Designing a minibinder against shikimate kinase

The starting design is a 65-residue, three-helix minibinder, and its target is shikimate kinase from Cytophagia.

Target sequence: MQHLRLFLVGLAGSGKSTLGKQLAERLGAPFYDLDSQIENRVGMSIPEYFSQQGQANFRIQESECLNELIATQDSFVLATGGGAPCFHFNMDAMNEHGTTIYLDVNPGDLALRILEDGVENRPLLKSYDQQDLIAEIRAMKEKRQGFYQQAQIKIRDNQITVDMIVSELKSAGKL

Starting design: MKEVKKYLKQLLEINKAAEKNGNEELVVDVLDGLMDYLEKNPDDPEVKANRAEIAEAALKVAKKR

Modelled complex:
């Protein structure tokens, strides 16, 4: 597979890393995780970087790291952080230099993935609370939807699989 | 590999600072970080052992104050 850059975008928890690794394996391409690349670049965890340097500096590092991958690598599957498309024209850069894939998972399903077995032993949390989390995830989606919807391929499903992604890439003439 | 409790503590400290200063974008970034960590580390024994604390952290970050 020659000159294939695939960028996975979407809310955190949508499967970008898991499906991205599986997709890269299926296509015989390298897999990169943008947040890991940023951490390697700055020599510390993202929370440590936020504490020391602030959010604005993180978004600069994120954009520089993205553009460095684009400039130096011809083929890959890249999992991006949930906010990456929304800053520094990153979505435009990804659309210009490869194929963007939006993994559109329902906010309710994302909340359940976070909470899963965590509330069984905490009855007060379960009774209080899932609605606040769902509402916050929905608000995050609404704020970011204008960027995510610029993706060349959009997959909305309650259980996205690698086969779905490959099928959509083929239908769009990207494979 | 990072301990889940250390990573969660760092995120919650950032969240407290962000709420105090009214930085809604940073609160969103903290929730993103937590959700990403869970996605990237599904087999981490510390994640599995600490599911209740993780759920509580997500709910605290999501609460509007």
């Amino acid at each position: 597979m020659q000159h294939l850059r695939l960028f996975l975008v979407g809310l955190a928890g949508s499967g970008k890393s898991t499906l991205g690794k599986q997709l890269a394996e299926r296509l015989g391409a390298p897999f990169y995780d943008l947040d890991s690349q940023i951490e390697n670049r700055v020599g510390m965890s993202i929370p440590e970087y936020f504490s020391q340097q602030g959010q604005a500096n993180f978004r600069i590092q994120e954009s520089e790291c993205l553009n460095e991958l684009i400039a130096t690598q011809d083929s890959f599957v890249l999992a991006t952080g949930g906010g990456a498309p929304c800053f520094h024209f990153n979505m435009d850069a990804m659309n210009e230099h490869g194929t963007t894939i939006y993994l559109d998972v329902n906010p309710g399903d994302l909340a359940l993935r976070i909470l899963e077995d965590g509330v069984e032993n905490r009855p007060l949390l379960k009774s209080y609370d899932q609605q606040d989390l769902i509402a916050e995830i929905r608000a995050m989606k609404e704020k970011r939807q204008g960027f995510y919807q610029q993706a060349q391929i959009k997959i909305r499903d309650n259980q996205i699989t690698v086969d779905m992604i490959v099928s959509e890439l083929k239908s769009a003439g990207k494979l | 590999m990072k301990e889940v409790k250390k990573y969660l503590k760092q995120l919650l400290e950032i969240n407290k600072a962000a709420e105090k200063n009214g930085n809604e974008e940073l609160v969103v970034d903290v929730l993103d970080g937590l959700m990403d960590y869970l996605e990237k580390n599904p087999d981490d024994p510390e994640v599995k052992a600490n599911r209740a604390e993780i759920a509580e952290a997500a709910l605290k970050v999501a609460k509007k104050r």

All structures and binding outcomes here are computed predictions, untested by experiment.

Helix 1 rests against target P47 and F50. Helix 2 lays nonpolar side chains on target I114 and M140, pairs charges with target D33, D35 and R144, and reaches the loop around target G13. Helix 3 lies along target L115 and L133. Residues not marked as the target's belong to the binder. Each mutant is made from the working design, the best so far, and compared with it.

1. Problem: K2 and D32 form salt bridges with target E39 and R144, respectively, and L59 nestles against target L115 and L133. What happens to binding with K2R+D32A+L59Q? Solution: Predicted binding gets weaker, with no reliable pose. Losing a charge pair or a nonpolar contact could explain it.

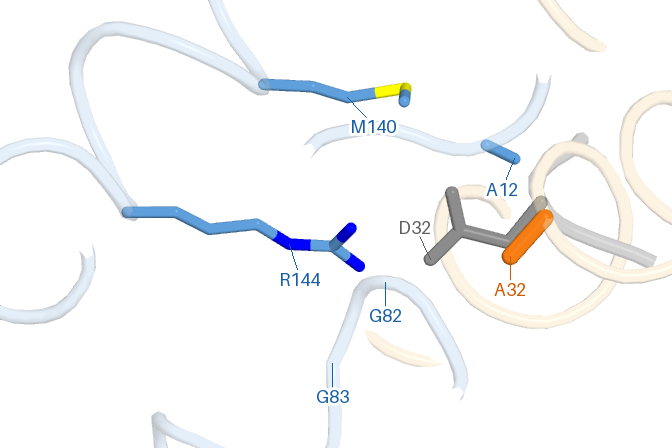
D32A overlaid on the earlier pose near target M140 and R144, with the old side chain gray, the new orange and target residues blue. Only one of the repeated predictions is pictured each time, with dashes for its possible hydrogen bonds; only those that persist from model to model count as bonds in the text.

2. Problem: D36 sits near the like-charged target D35, R51 hydrogen-bonds to the backbone of target R113 and I114, and E56 pairs with target R122. Would D36I+R51M+E56D lose grip? Solution: Yes, its modelled grip loosens greatly, and its placement is uncertain. Methionine cannot replace arginine's hydrogen bonds, which may contribute.

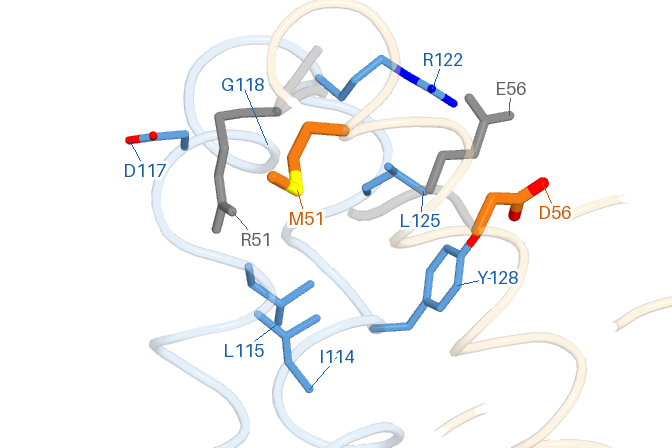
R51M and E56D near target I114, D117 and R122.

3. Problem: V28 touches target M140, R51 holds target backbone, and A62 meets target L133. What does V28E+R51Y+A62H do to binding? Solution: It sharply weakens predicted binding, leaving no dependable pose. Charge and bulk may fit poorly where small nonpolar side chains sat.

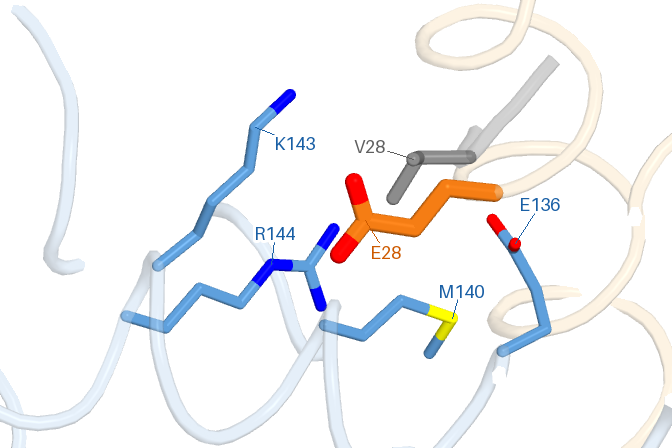
V28E overlaid on the earlier pose, near target E136 and M140.

4. Problem: K2 pairs with target E39, K63 leans on target Y128, and K64 pairs with target E136. What happens if we go with K2S+K63W+K64N? Solution: Computed binding gets much weaker, and the pose is unresolved. Removing three lysines may cost attraction to the target's acidic residues.

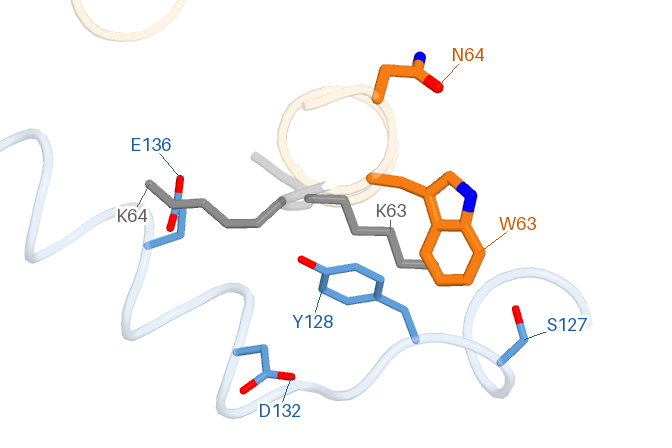
K63W and K64N near target Y128 and E136.

5. Problem: K6 has no steady contact, and Q10 touches target P47. D29 touches target F50, hydrogen-bonds to target Q55 and pairs with target R59 and R144. Would K6R+Q10D+D29F lose grip? Solution: No, its predicted grip tightens, and it becomes the working design. F29 settles against target I46, F50 and F58, plausibly burying enough nonpolar surface to outweigh the lost salt bridges, though the mutations are not separated here. R6 makes no steady contact, while D10 still touches target P47, close to the like-charged target E48.

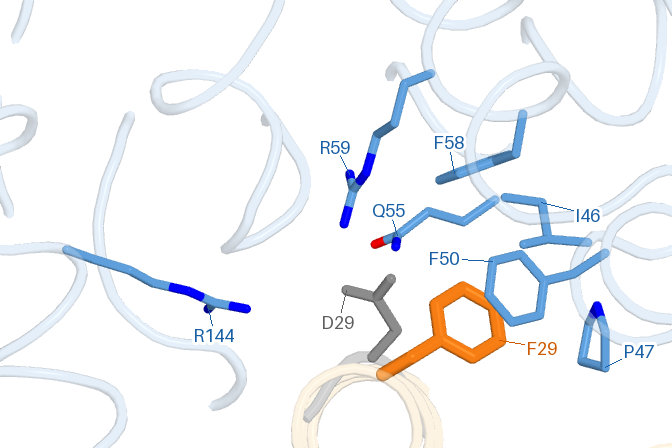
D29F among target I46, F50, F58 and R59.

6. Problem: E24 pairs with target K143, F29 contacts target I46, F50 and F58, and K64 now has no steady partner. What does E24N+F29L+K64Q do to binding? Solution: It greatly weakens modelled binding. N24 loses the salt bridge, Q64 stays free, and L29 reaches only target F50. Leucine may be too small to span the patch.

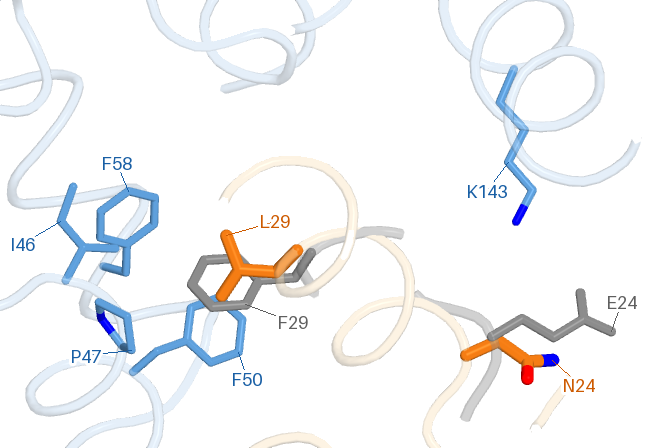
F29L and E24N with target I46, F50, F58 and K143.

7. Problem: E56 pairs with target R122, A58 grazes target I114 and L133, and K63 brushes target D132. What happens with E56D+A58V+K63Q? Solution: Predicted binding is roughly unchanged, so the working design stays. D56 keeps the salt bridge, V58 makes fuller contact, and Q63 hydrogen-bonds to target D129. Contacts lost along helix 2 may offset these gains.

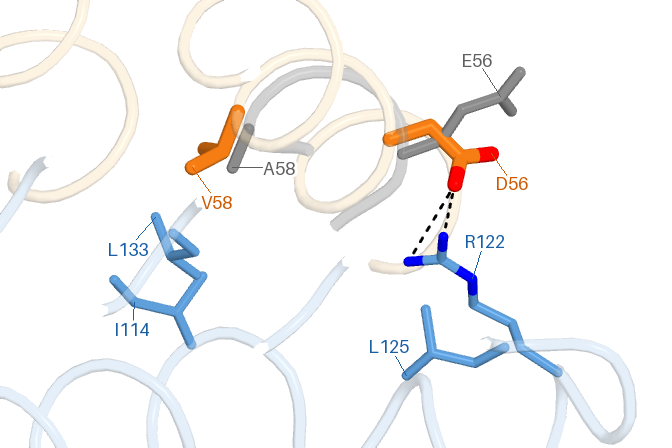
E56D and A58V near target I114, R122 and L133.

8. Problem: D10 touches target P47, A62 touches target L133, and E39 hydrogen-bonds to the backbone of target G13, G15, K16 and S17. Would D10M+E39R+A62I lose grip? Solution: Yes, its computed grip loosens severely, with no settled pose. Backbone NH groups suit a carboxylate far better than arginine, making E39R a likely but unproven cause.

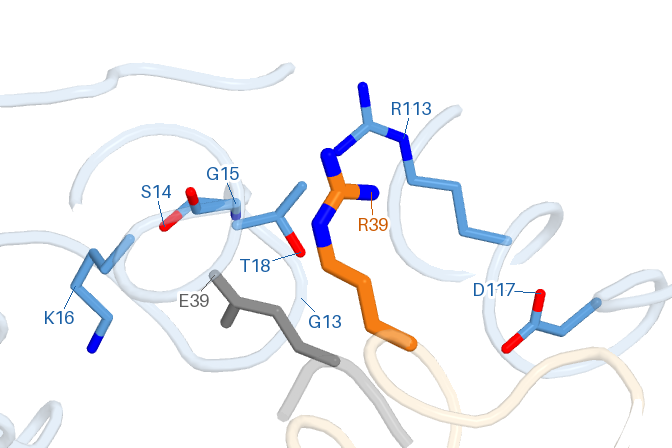
E39R beside target G13, G15 and K16.

9. Problem: L59 lies against target L115, Y128 and L133. What does L59K do to binding? Solution: It weakens predicted binding. K59 touches target L115 and D129 but leaves target Y128 and L133, suggesting that this site prefers a nonpolar side chain.

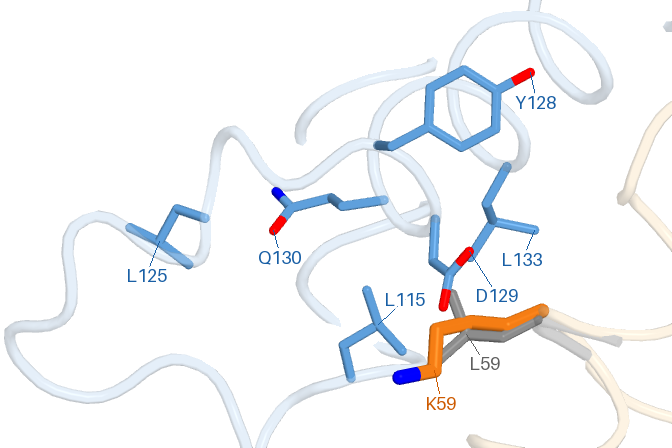
L59K among target L115, Y128, D129 and L133.

10. Problem: D36 touches target A12 near target D35, while L59 and A62 share target L133. What happens with D36S+L59I+A62F? Solution: Modelled binding gets far weaker, and the binder cannot be placed reliably. Reshaping both neighbours of target L133 may crowd that surface.

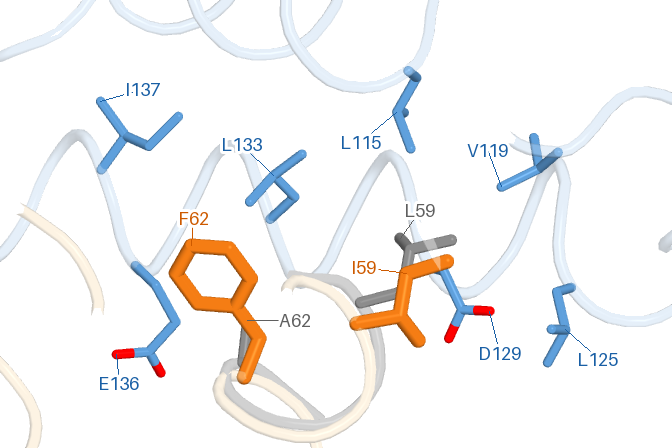
L59I and A62F near target L115, L133 and E136.

11. Problem: L11 rests on target P47, L38 on target I114, and L59 on target L115, Y128 and L133. Would L11M+L38W+L59N lose grip? Solution: Yes, a much looser grip is predicted, without a trustworthy pose. Tryptophan's bulk or asparagine's polarity could be responsible.

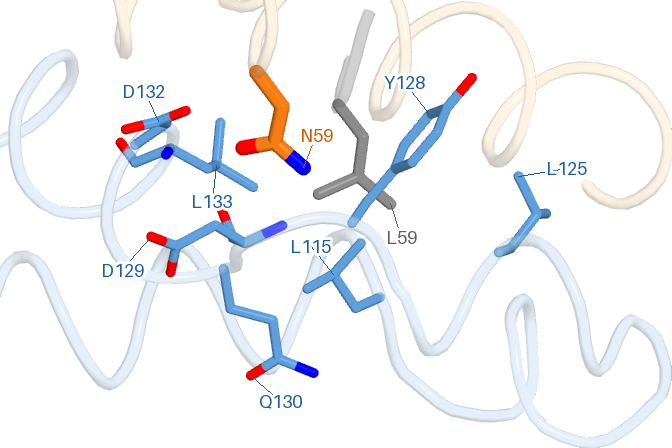
L59N overlaid on the earlier pose, near target L115, Y128 and L133.

12. Problem: L26 touches target F50, K40 bridges target D33 and D35, and K63 skims target D132. What does L26M+K40M+K63L do to binding? Solution: It greatly weakens computed binding and leaves the pose in doubt. Neutral methionine cannot keep K40's salt bridges, a plausible part of the loss.

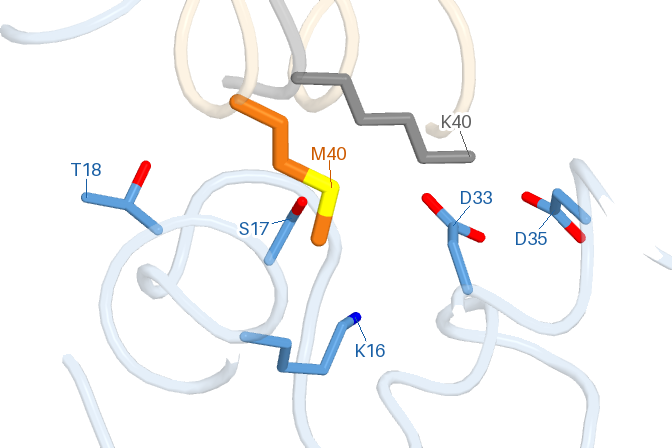
K40M overlaid on the earlier pose, near target D33 and D35.

13. Problem: D10 and L11 both meet target P47, and L31 lies against target E136 and M140. What happens with D10K+L11H+L31A? Solution: Predicted binding falls steeply, with no clear placement. Replacing two leucines may cost more than a lysine near target E48 could return.

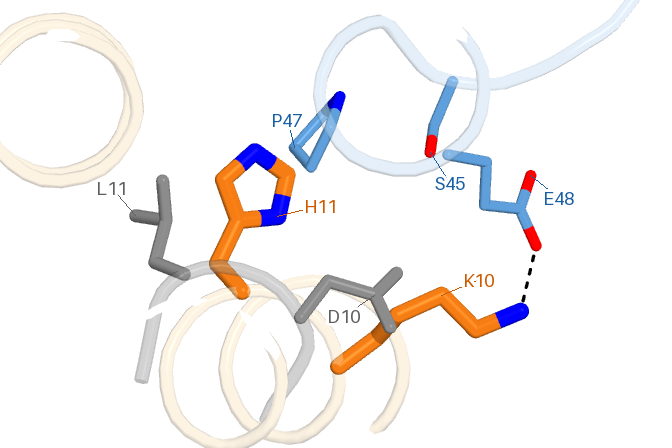
D10K and L11H beside target S45, P47 and E48.

14. Problem: L38 sits against target I114. Would L38E lose grip? Solution: Yes, its modelled grip is far looser, and no reliable pose emerges. A carboxylate probably pays heavily to shed water against isoleucine.

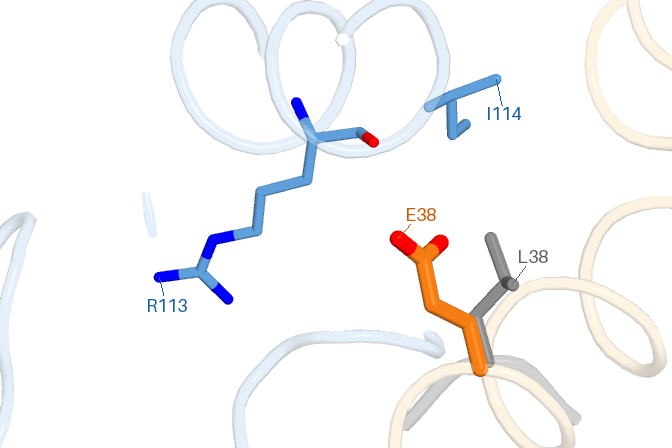
L38E beside target R113 and I114.

15. Problem: L31 contacts target E136 and M140, while L59 and A62 contact target L133. What does L31F+L59M+A62N do to binding? Solution: It sharply weakens predicted binding. The pose is too uncertain for contacts to explain why.

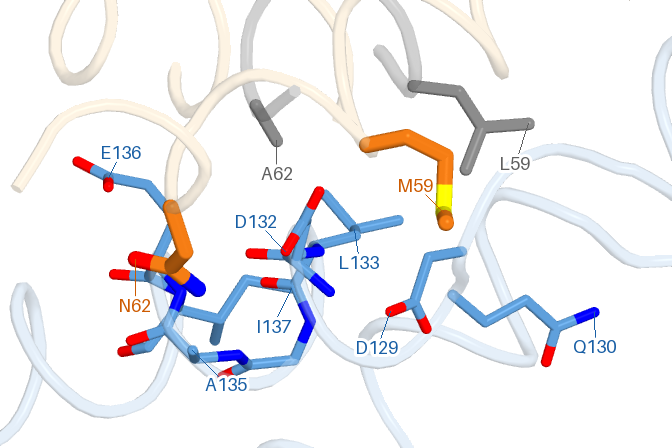
L59M and A62N overlaid on the earlier pose, near target L133 and E136.

16. Problem: F29 covers target I46, F50 and F58. What happens if we go with F29Q? Solution: Computed binding gets much weaker, with no dependable pose. This single mutation points to the ring's importance, since a polar amide is probably a poor match for that nonpolar patch.

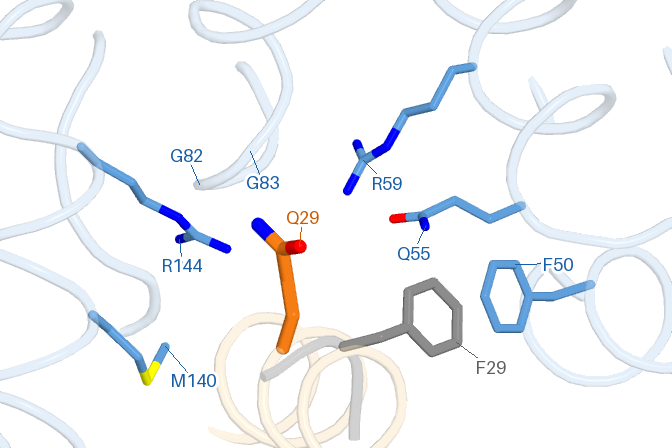
F29Q overlaid on the earlier pose, near target F50, Q55 and R59.

17. Problem: L26 leans on target F50. Would L26D lose grip? Solution: No, its predicted grip tightens greatly, and it becomes the working design. D26 still touches target F50 and adds a hydrogen bond to target Q55, which E25 now bonds through a backbone contact. E39 also gains a hydrogen bond to target T18. Aspartate seems to suit the polar rim of the nonpolar patch.

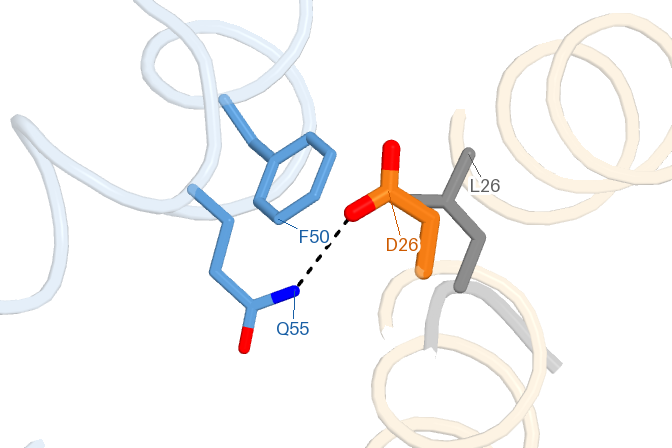
L26D beside target F50 and Q55.

18. Problem: R51 hydrogen-bonds to the backbone of target R113 and forms a salt bridge with target D117. What does R51V do to binding? Solution: It greatly weakens modelled binding. V51 only grazes target I114, and losing arginine's reach and polar bonds is the likely reason.

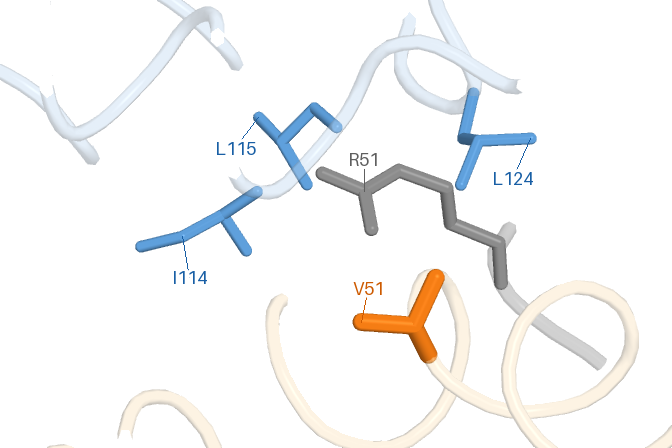
R51V near target I114 and L115, with the old binder overlaid on the new pose.

19. Problem: E19 has no lasting contact with the target. What happens with E19Q? Solution: Nothing really; predicted binding holds about steady, and the working design stays. Q19 finds no partner either, so this charge probably matters little.

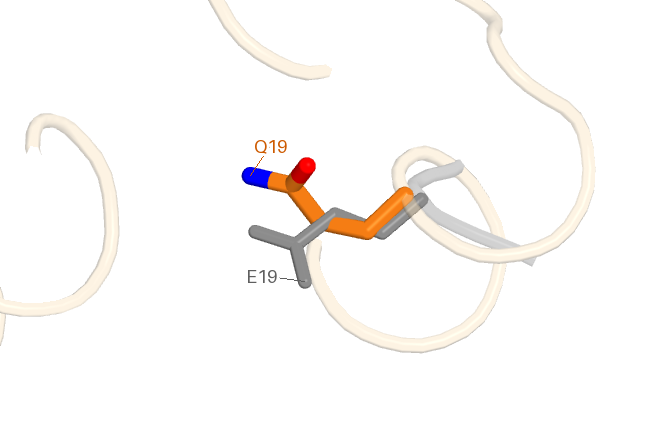
E19Q, with no target residue close enough to draw.

The best design is mutant 17, which carries K6R+Q10D+L26D+D29F. It is predicted to bind far better than the start, with a confidently modelled interface.

Final design: MKEVKRYLKDLLEINKAAEKNGNEEDVVFVLDGLMDYLEKNPDDPEVKANRAEIAEAALKVAKKR

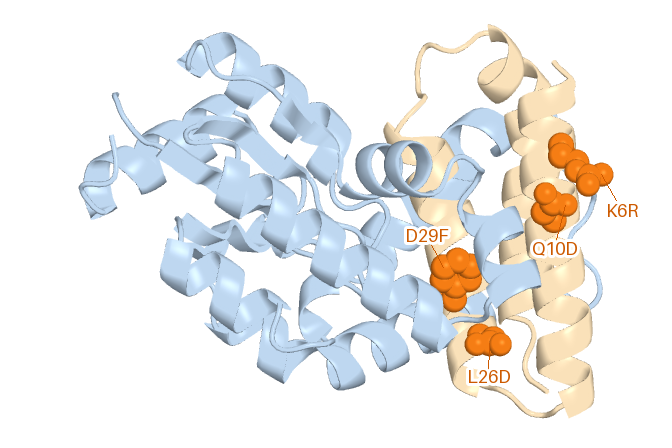
The final complex, with the target pale blue, the binder pale orange and side chains that differ from the start as orange spheres.

What does this target want? The predictions favor an aromatic ring at binder position 29, against target I46, F50 and F58, and a short hydrogen-bond acceptor such as aspartate at 26, beside target Q55. They also favor leucine at 38 against target I114, leucine at 59 against target L115, Y128 and L133, and arginine at 51 to reach target D117 and the nearby backbone. Single mutations support each of these.

Evidence from combined mutations is less direct, but it favors keeping acidic E39 at the loop around target G13, basic K40 beside target D33 and D35, and nonpolar L11, V28, L31 and A62.

The predictions disfavor acid at 38, lysine at 59, glutamine at 29 and a short nonpolar residue at 51. Judge polarity site by site: replacing leucine with an acid is predicted to help beside target Q55, where a hydrogen bond is available, and to hurt against nonpolar target I114.